# Designing a Minibinder Against a PTS EIIA Domain

The target is a PTS EIIA type-2 domain-containing protein from Streptomyces; the sequence here may be one domain of it. Proteins of this family help bacteria take up and phosphorylate sugars.

Target sequence: MLSGYLTEETVSVRLGAGDKEGAIHEMARLLARSGKVADVDELVATALRREEQGTTGLGEEIAIPHAKTDAVTAPVVGFARSAEGIEWGSLDGTRAKLVFMIAVPEAAAGDEHLRILALLSRKLMDTGFRERLTAAADESAVLGVLREVG

The binder is a minibinder of 94 residues, and it is the first working design.

Starting binder sequence: EAERERRRERAVRAALRFARENFGLEEGASAEEAAARMRRSRAGLGRDDGFIFAYFPGDASLLVQPDDDDDDDDFAVVLDIEDDRLRVREIDLR

Predicted complex (target, then binder):
Amino acid sequence: MLSGYLTEETVSVRLGAGDKEGAIHEMARLLARSGKVADVDELVATALRREEQGTTGLGEEIAIPHAKTDAVTAPVVGFARSAEGIEWGSLDGTRAKLVFMIAVPEAAAGDEHLRILALLSRKLMDTGFRERLTAAADESAVLGVLREVG
Amino acid sequence: EAERERRRERAVRAALRFARENFGLEEGASAEEAAARMRRSRAGLGRDDGFIFAYFPGDASLLVQPDDDDDDDDFAVVLDIEDDRLRVREIDLR
Repeated sequence: MLSGYLTEETVSVRLGAGDKEGAIHEMARLLARSGKVADVDELVATALRREEQGTTGLGEEIAIPHAKTDAVTAPVVGFARSAEGIEWGSLDGTRAKLVFMIAVPEAAAGDEHLRILALLSRKLMDTGFRERLTAAADESAVLGVLREVG
Repeated sequence: EAERERRRERAVRAALRFARENFGLEEGASAEEAAARMRRSRAGLGRDDGFIFAYFPGDASLLVQPDDDDDDDDFAVVLDIEDDRLRVREIDLR
């Protein structure tokens, strides 16, 4: 289920950005590799506006920036890992090292992003899952770990 | 079937308890008041009383789902704002 929203193209083991805004730009470009992003600049703008409403940093080195926008033509999820972590304003003070971006069209059923968040949240509670994402050697290995999420 | 409905009812009760304890929400709060309290709260991911809770303040949405390895990820309960009311509803994850 979750793995249906990601491909090797929307996964990166090396998030290069040094701050949250740069990371959101980089994640949007990563999602664009799917062919499902009609307007990268609008996707970025929407995600940044959402971030202004309250951090998407969950703590425990996790962030899930997200946007509901017709700048994407179908639901798409990306994942990137940052070795040094990115300041995300998370309550527990941890930097985000595991970053997922979720984008869904406004025209999609109103619950699509909530469904993706629920599925992802369940797996992220599993410490073993997070450890395997951290340890994965390349994008193919990351996708293998993500396929274990329904 | 009856077991699935009981699980949903427990999840609904868990969501309402979480909202009372963490957002200060009471029965009858207006949607505007509820949204303001939720937006001032902290984002978080946690586990309590057999449920997984995920909250994003900018969305004014709380997700609650059973922490059960055998349930095939078949539903979550959402507490959010709709039509000027705090709403608790189910979404299908299958």

The site on the target combines a helical stretch from D111 to M125, loops around T55 to L58 and G89 to L91, and the residues R50 and H66. It offers greasy side chains (L58, L114, L117, L124, M125) beside charged ones (R50, D111, R115, R122).

In the starting model, the binder's L45, I52, F56, L63, V78 and I91 cover much of the greasy surface. Its D59 forms a salt bridge with the target's R50 and a hydrogen bond with H66, while its R89 pairs with the target's D111.

Every structure and every outcome below is a model's computed opinion of the interface, not something measured at the bench. Each mutant is compared with the working design of that moment, and replaces it only if it is predicted to be better.

## D68W

Q: Position 68 lies in a binder loop. What happens when its small, acidic aspartate becomes a large, aromatic tryptophan?

A: The substitution is predicted to be tolerated, with affinity about unchanged, so the working design stays as it is. D68 only grazes the target's R122, and W68 does the same. With so little contact before or after, the side chain probably has little influence here.

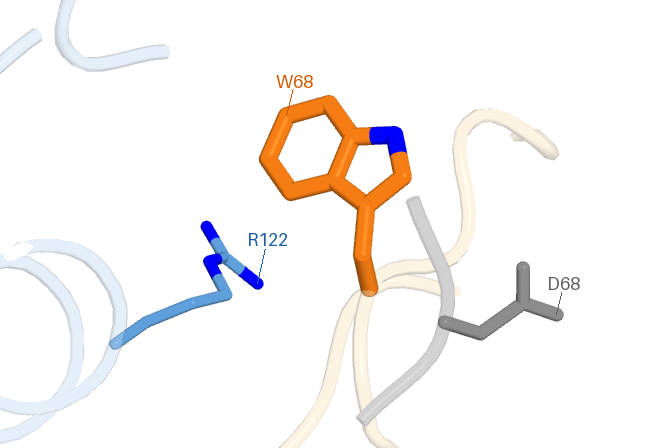
Close-up of D68W near the target's R122, with the old side chain in gray, the new one in orange and the target's residues in blue. Dashes in these pictures mark polar contacts in a single prediction; the discussion ignores those that don't recur across predictions.

## I52D + L63W

Q: Two strand residues change together: isoleucine 52 becomes a charged aspartate, and leucine 63 becomes a bulkier tryptophan. How does the mutant compare?

A: It is predicted to be severely damaging, and the working design is kept. I52 rests against the target's R122 and M125; D52 keeps only M125. W63 still reaches L114, L117 and A118, as L63 does. Elsewhere, the binder's L45 loses S121 and L124, and D59 no longer packs against H66. A charged group facing M125 is likely a poor match, but the pair cannot show which substitution does the harm.

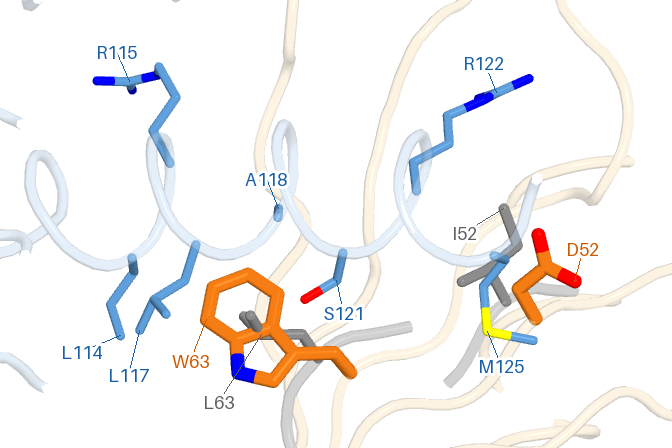
Close-up of I52D and L63W, with target residues including L114, L117, A118, R122 and M125.

## G46R

Q: Glycine 46, in the first strand, has no side chain. What does a long, positively charged arginine do there?

A: This mutant outperforms the working design in silico, and G46R is carried forward. The contacts do not explain the gain: both G46 and R46 merely brush the target's M125, and no new partner appears.

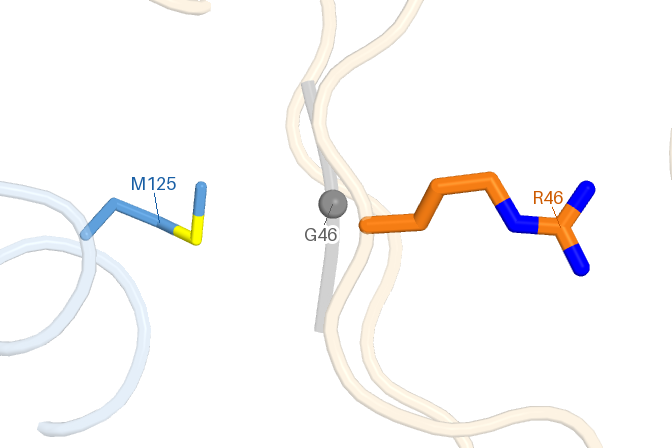
Close-up of G46R beside the target's M125.

## F56R

Q: Phenylalanine 56 sits in the second strand. Can arginine, long and charged, stand in for this aromatic ring?

A: Predicted affinity is about the same, so the working design does not change. F56 lies against the target's T56, L58, I64, H66 and L117. R56 keeps most of that packing and adds hydrogen bonds to H66, H113 and the backbone of I64. It also brings its positive charge close to the target's R50, and contacts made by the binder's D59 and L63 are lost. The new bonds may roughly offset the repulsion and the lost packing.

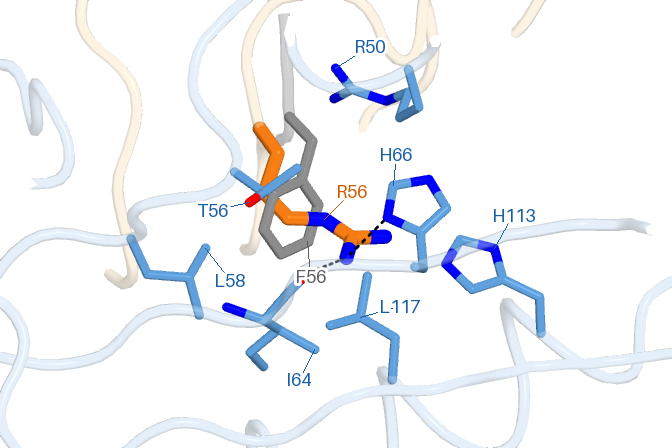
Close-up of F56R, with target residues including R50, L58, I64, H66, H113 and L117.

## R47K

Q: Arginine 47 is in the first strand. Does it matter if lysine supplies the positive charge instead?

A: Hardly at all: the substitution is predicted to be tolerated, and the working design stands. R47 packs against the target's M125, and so does K47. The two side chains are both long and positively charged, which probably makes them interchangeable here.

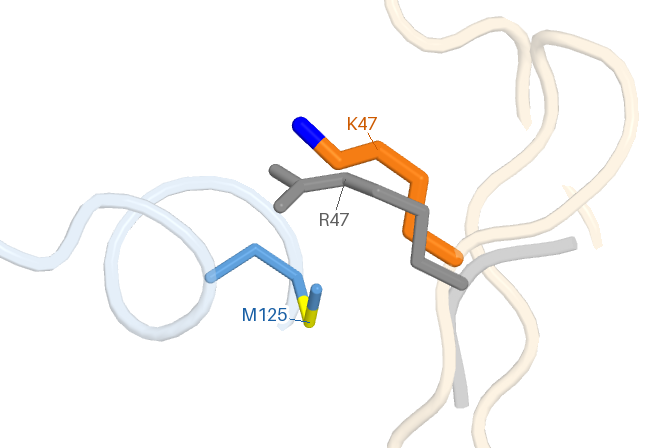
Close-up of R47K beside the target's M125.

## Q65M

Q: Glutamine 65, in the third strand, is polar. What if it becomes methionine, similar in length but nonpolar?

A: The substitution is predicted to be advantageous, and Q65M joins G46R in the working design. Q65 hydrogen-bonds to the target's R122 and to the backbone of A118, while packing against both residues. M65 gives up the hydrogen bonds but keeps the packing. Nearby, the binder's L93 gains contact with L119, and the backbone of its R94 gains a hydrogen bond to R115. A nonpolar side chain may simply suit A118 better than a polar one.

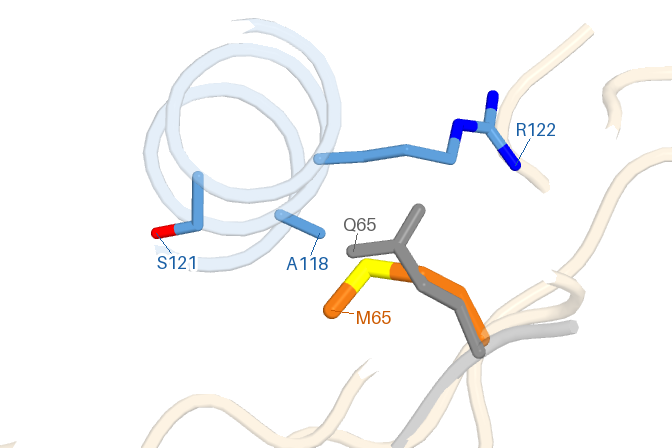
Close-up of Q65M, with the target's A118, S121 and R122.

## L93A

Q: Leucine 93 is in a loop near the end of the binder. What follows from trimming it to alanine?

A: The mutant underperforms in silico, and L93 is retained. L93 packs against the target's R115, A118 and L119, whereas A93 only skims them. The binder's L63 also loses A118. A new salt bridge between the binder's D68 and the target's R122 does not make up the difference. The likely reason is size: alanine is too small to fill leucine's place.

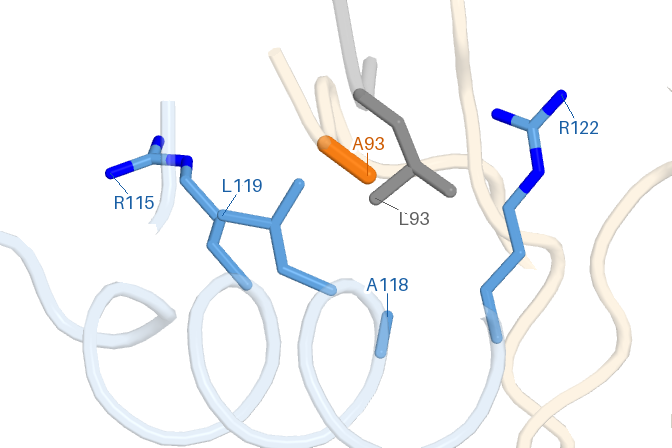
Close-up of L93A, with the target's R115, A118, L119 and R122.

## A43G

Q: Alanine 43 is in the loop before the first strand. What if even its methyl group is removed, leaving glycine?

A: Predicted affinity holds steady, and the working design is unchanged. A43 makes only slight contact with the target's T55, G57, L58 and L91; G43 keeps just the touch on L91. The contacts given up are weak ones, which may be why little changes.

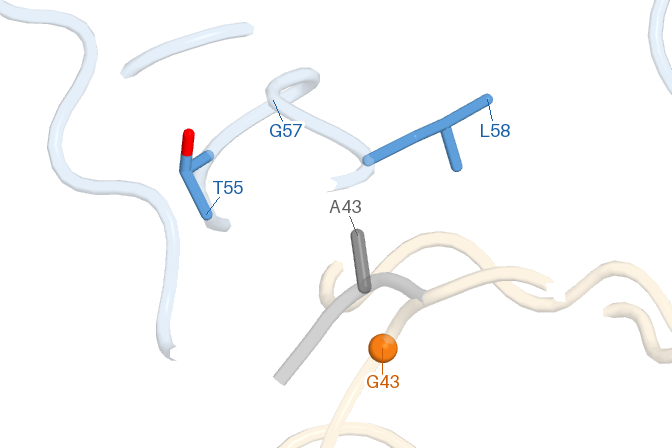
Close-up of A43G, with the target's T55, G57 and L58.

## R42D

Q: Next door in the same loop, arginine 42 is positive. Can the charge be reversed with aspartate?

A: Yes, as far as the model can tell: the mutant performs about equally, and the working design remains. R42 packs against the target's L91, and D42 does too. Leucine carries no charge, so the sign of the binder's charge probably matters little at this contact.

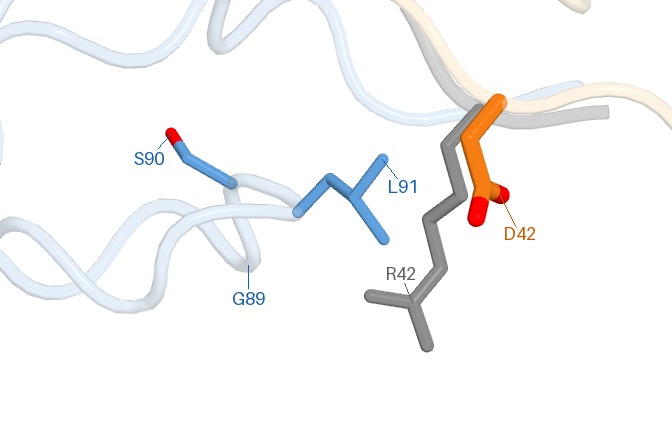
Close-up of R42D, with the target's G89, S90 and L91.

## A43S + D92P

Q: Now two distant positions change at once. Alanine 43 in the loop becomes serine, and aspartate 92 in the fifth strand becomes proline. What is the combined effect?

A: The pair is expected to enhance affinity, and both substitutions enter the working design beside G46R and Q65M. A43 has only slight contacts, while the side chain of S43 hydrogen-bonds to the backbone of the target's T55. D92 and P92 both barely meet R115. Elsewhere, the binder's R42 gains a hydrogen bond to the backbone of G89 and D59 gains packing on R50, while R94 loses its backbone hydrogen bond to R115. Serine's added polar group may help, but the two substitutions are not separated.

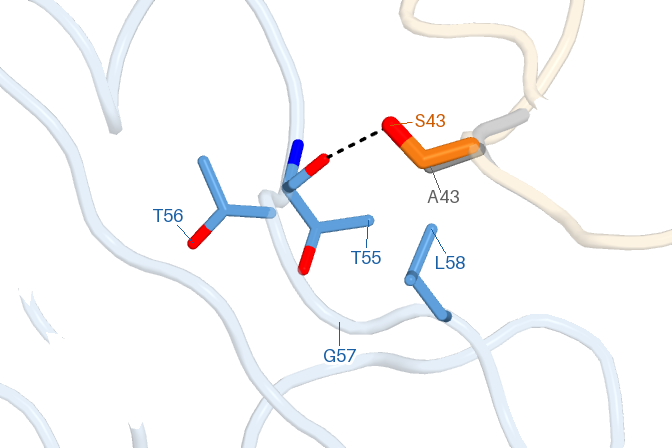
Close-up of A43S, with the target's T55, T56, G57 and L58.

## D59H + I91Y

Q: Aspartate 59, in a loop, becomes histidine, and isoleucine 91, in the fifth strand, becomes tyrosine. Does the interface cope?

A: No, the mutant is predicted to be far worse, and the working design is kept. D59 has a salt bridge and packing with the target's R50, plus a hydrogen bond and packing with H66. H59 retains only packing on R50. Y91 keeps D111 and R115 but loses L114, and the binder's R42 drops its bond to G89. Losing the negative charge opposite R50 is a plausible cause, though I91Y may contribute.

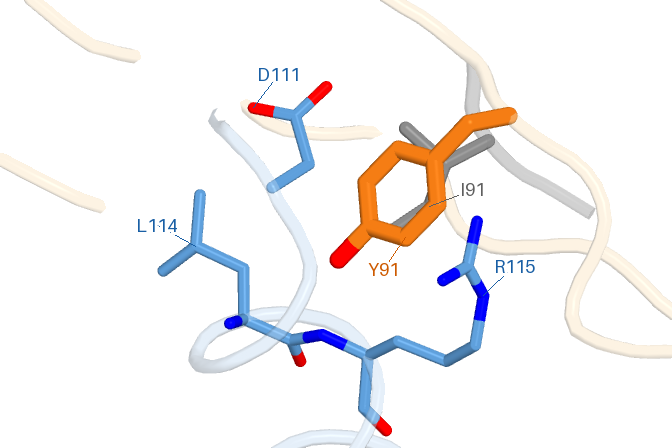
Close-up of I91Y, with the target's D111, L114 and R115.

## D59L

Q: What if position 59 alone changes, from charged aspartate to greasy leucine?

A: Predicted affinity is much lower, and D59 stays. L59 still packs against the target's H66, but the salt bridge to R50, the packing there and the hydrogen bond to H66 are gone. The backbone of P92 gains a hydrogen bond to R115, which does not rescue the mutant. Leucine has no charge to offer R50, which likely explains much of the loss.

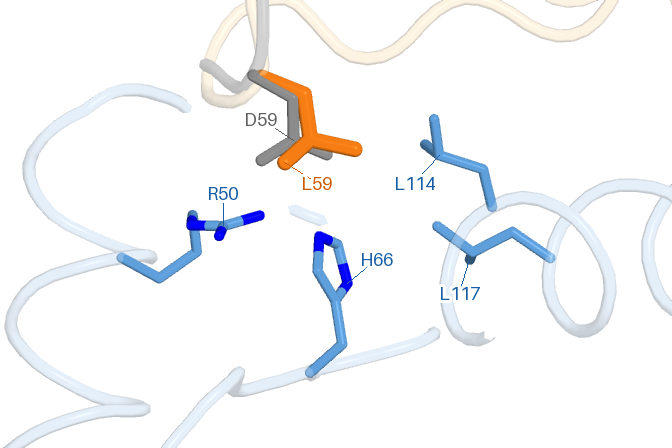
Close-up of D59L, with the target's R50, H66, L114 and L117.

## Y55L

Q: Tyrosine 55 is in the second strand. What does leucine do in its place?

A: The substitution is expected to reduce affinity, so the working design keeps Y55. The tyrosine only just meets the target's L58, and L55 has no lasting contact at all. The binder's R42 also loses its hydrogen bond to the backbone of G89. These small changes do not fully account for the result.

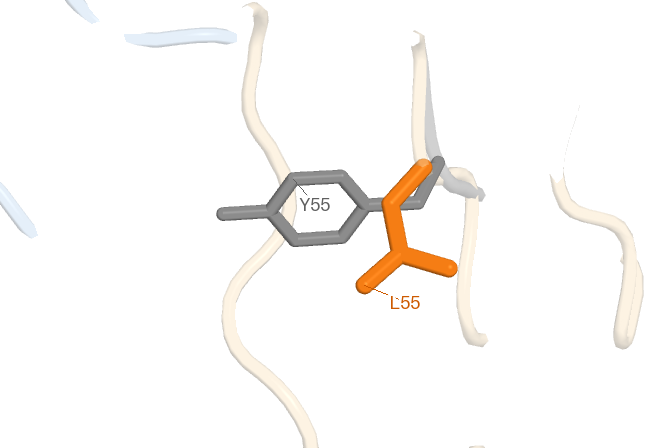
Close-up of Y55L, where no target residue is close enough to be drawn.

## F56Y

Q: Tyrosine is phenylalanine plus a hydroxyl group. How does position 56 take that addition?

A: It is predicted to be damaging, and F56 is kept. Y56 holds on to all three packing partners of F56 on the target, L58, H66 and L117, and even gains a hydrogen bond to S121. On contacts alone the mutant should do well, so they leave the result unexplained.

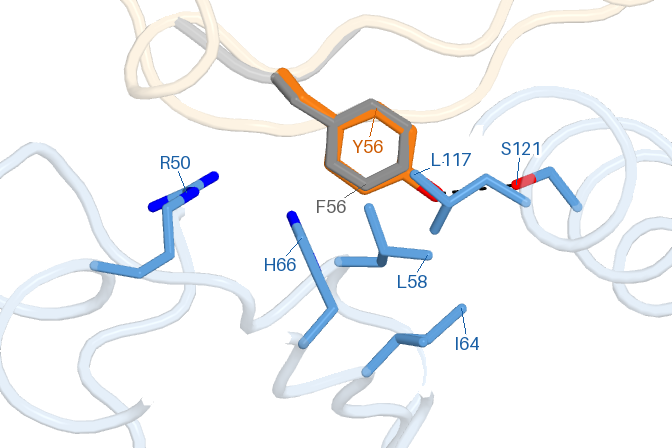
Close-up of F56Y, with target residues including L58, H66, L117 and S121.

## F56I

Q: Isoleucine is greasy like phenylalanine, but smaller and not aromatic. Is that enough at position 56?

A: It falls short: the mutant underperforms the working design in silico, and F56 stays. I56 packs on the target's T56, L58 and L117 but loses H66. The binder's L45 gains L124, yet R42 and S43 lose their hydrogen bonds to the backbones of G89 and T55, and D59 no longer packs on R50. The smaller side chain probably covers this patch less well.

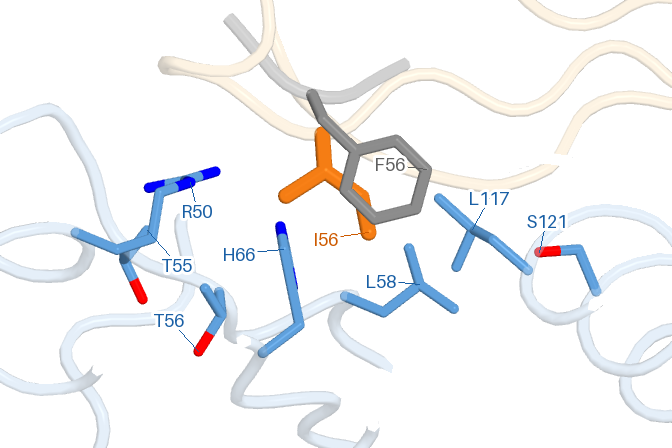
Close-up of F56I, with target residues including T56, L58, H66 and L117.

## D59E

Q: Glutamate keeps aspartate's negative charge on a slightly longer side chain. Can it replace D59?

A: Not without cost: predicted affinity is lower, and the aspartate remains. E59 preserves the salt bridge to the target's R50 and the hydrogen bond to H66, and adds one to H113. It loses the packing on R50 and H66, and R42 again loses its bond to G89. Charge alone seems not to be enough; the extra length may fit less well.

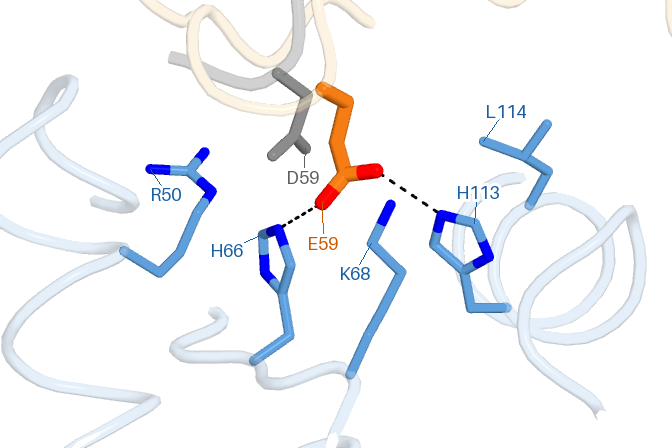
Close-up of D59E, with target residues including R50, H66 and H113.

## I52W + M65K

Q: Isoleucine 52 becomes a large tryptophan while methionine 65 becomes a positively charged lysine. Where does that leave the binder?

A: Far behind: the double mutant is predicted to be heavily damaging, and the working design is unchanged. W52 keeps the target's M125 but loses R122, and K65 keeps R122 but loses A118. The binder also loses P66's backbone hydrogen bond and D74's salt bridge, both to R122, along with V78's packing on L114. Lysine beside R122 sets two positive charges near each other, a likely problem, but the blame cannot be divided between the two substitutions.

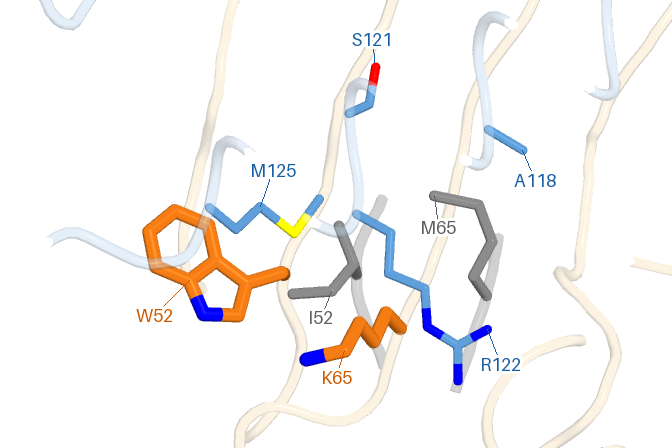
Close-up of I52W and M65K, with the target's A118, S121, R122 and M125.

## F56Y + D59N

Q: Tyrosine at 56 is now joined by asparagine at 59, which is close to aspartate in size but uncharged. How does the pair fare?

A: The mutant is predicted to be worse, and the working design holds. Y56 again packs on the target's L58, H66 and L117 and bonds to S121. N59 hydrogen-bonds to R50 and H66 and packs on R50, but has no salt bridge. The missing charge may hurt, yet F56Y is already damaging alone, so N59's own share is unknown.

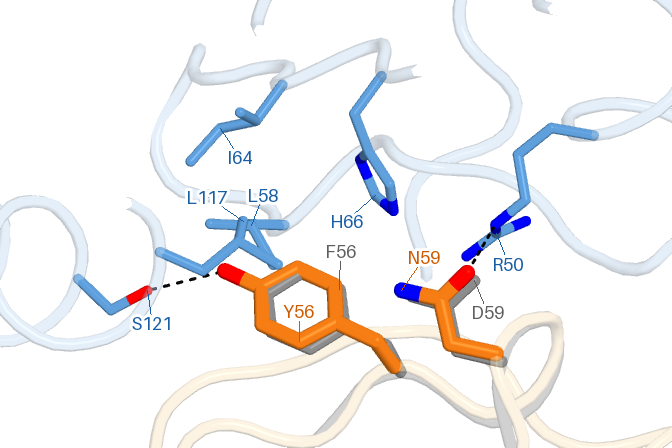
Close-up of F56Y and D59N, with target residues including R50, L58, H66, L117 and S121.

## The final design

The best design carries G46R, Q65M, A43S and D92P, and is predicted to bind far better than the starting one.

Final binder sequence: EAERERRRERAVRAALRFARENFGLEEGASAEEAAARMRRSRSGLRRDDGFIFAYFPGDASLLVMPDDDDDDDDFAVVLDIEDDRLRVREIPLR

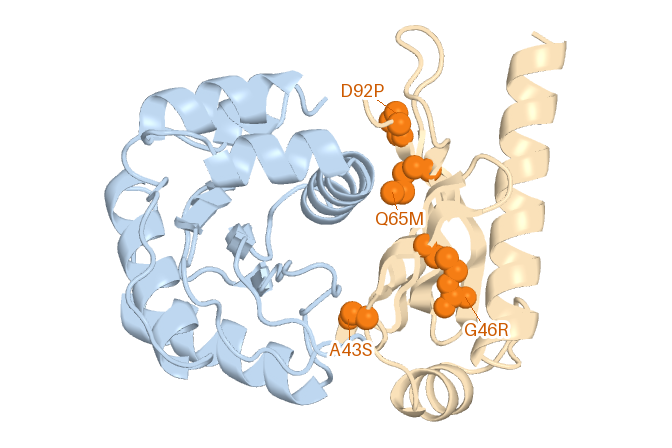
The whole final complex, with the target in pale blue, the binder in pale orange, and the side chains that differ from the start as orange spheres.

## What this target wants from a binder

The predictions favor an aspartate at position 59, facing the target's R50 and H66. Leucine there is far worse and glutamate is worse, so both the charge and the fit seem to matter. Histidine and asparagine also appear only in losing mutants, but always with a second substitution.

At position 56, against L58, H66 and L117, phenylalanine is the safest choice. Tyrosine and isoleucine are predicted to be worse, while arginine is about equal in an earlier working design. Leucine at 93 is favored over alanine beside R115, A118 and L119, and tyrosine at 55 over leucine, though its contacts are slight.

Near A118 and R122, methionine at 65 is preferred to glutamine. Lysine there, and aspartate or tryptophan at 52, occur only in paired mutants that do badly, so caution is reasonable but the individual effects are unproven. The same doubt covers tryptophan at 63 and tyrosine at 91.

Serine at 43 and proline at 92 help as a pair, with serine's bond to T55 a possible reason. Arginine at 46 helps for reasons the contacts do not show. Positions 42, 47 and 68 look forgiving in the substitutions tried, all in earlier working designs. The salt bridges from the binder's R89 to D111 and D74 to R122 are present in the final model, but neither residue is tested directly.

Overall, the predictions favor an acid placed to meet R50, well-fitted nonpolar side chains along the helical surface, and avoiding changes that strip either away.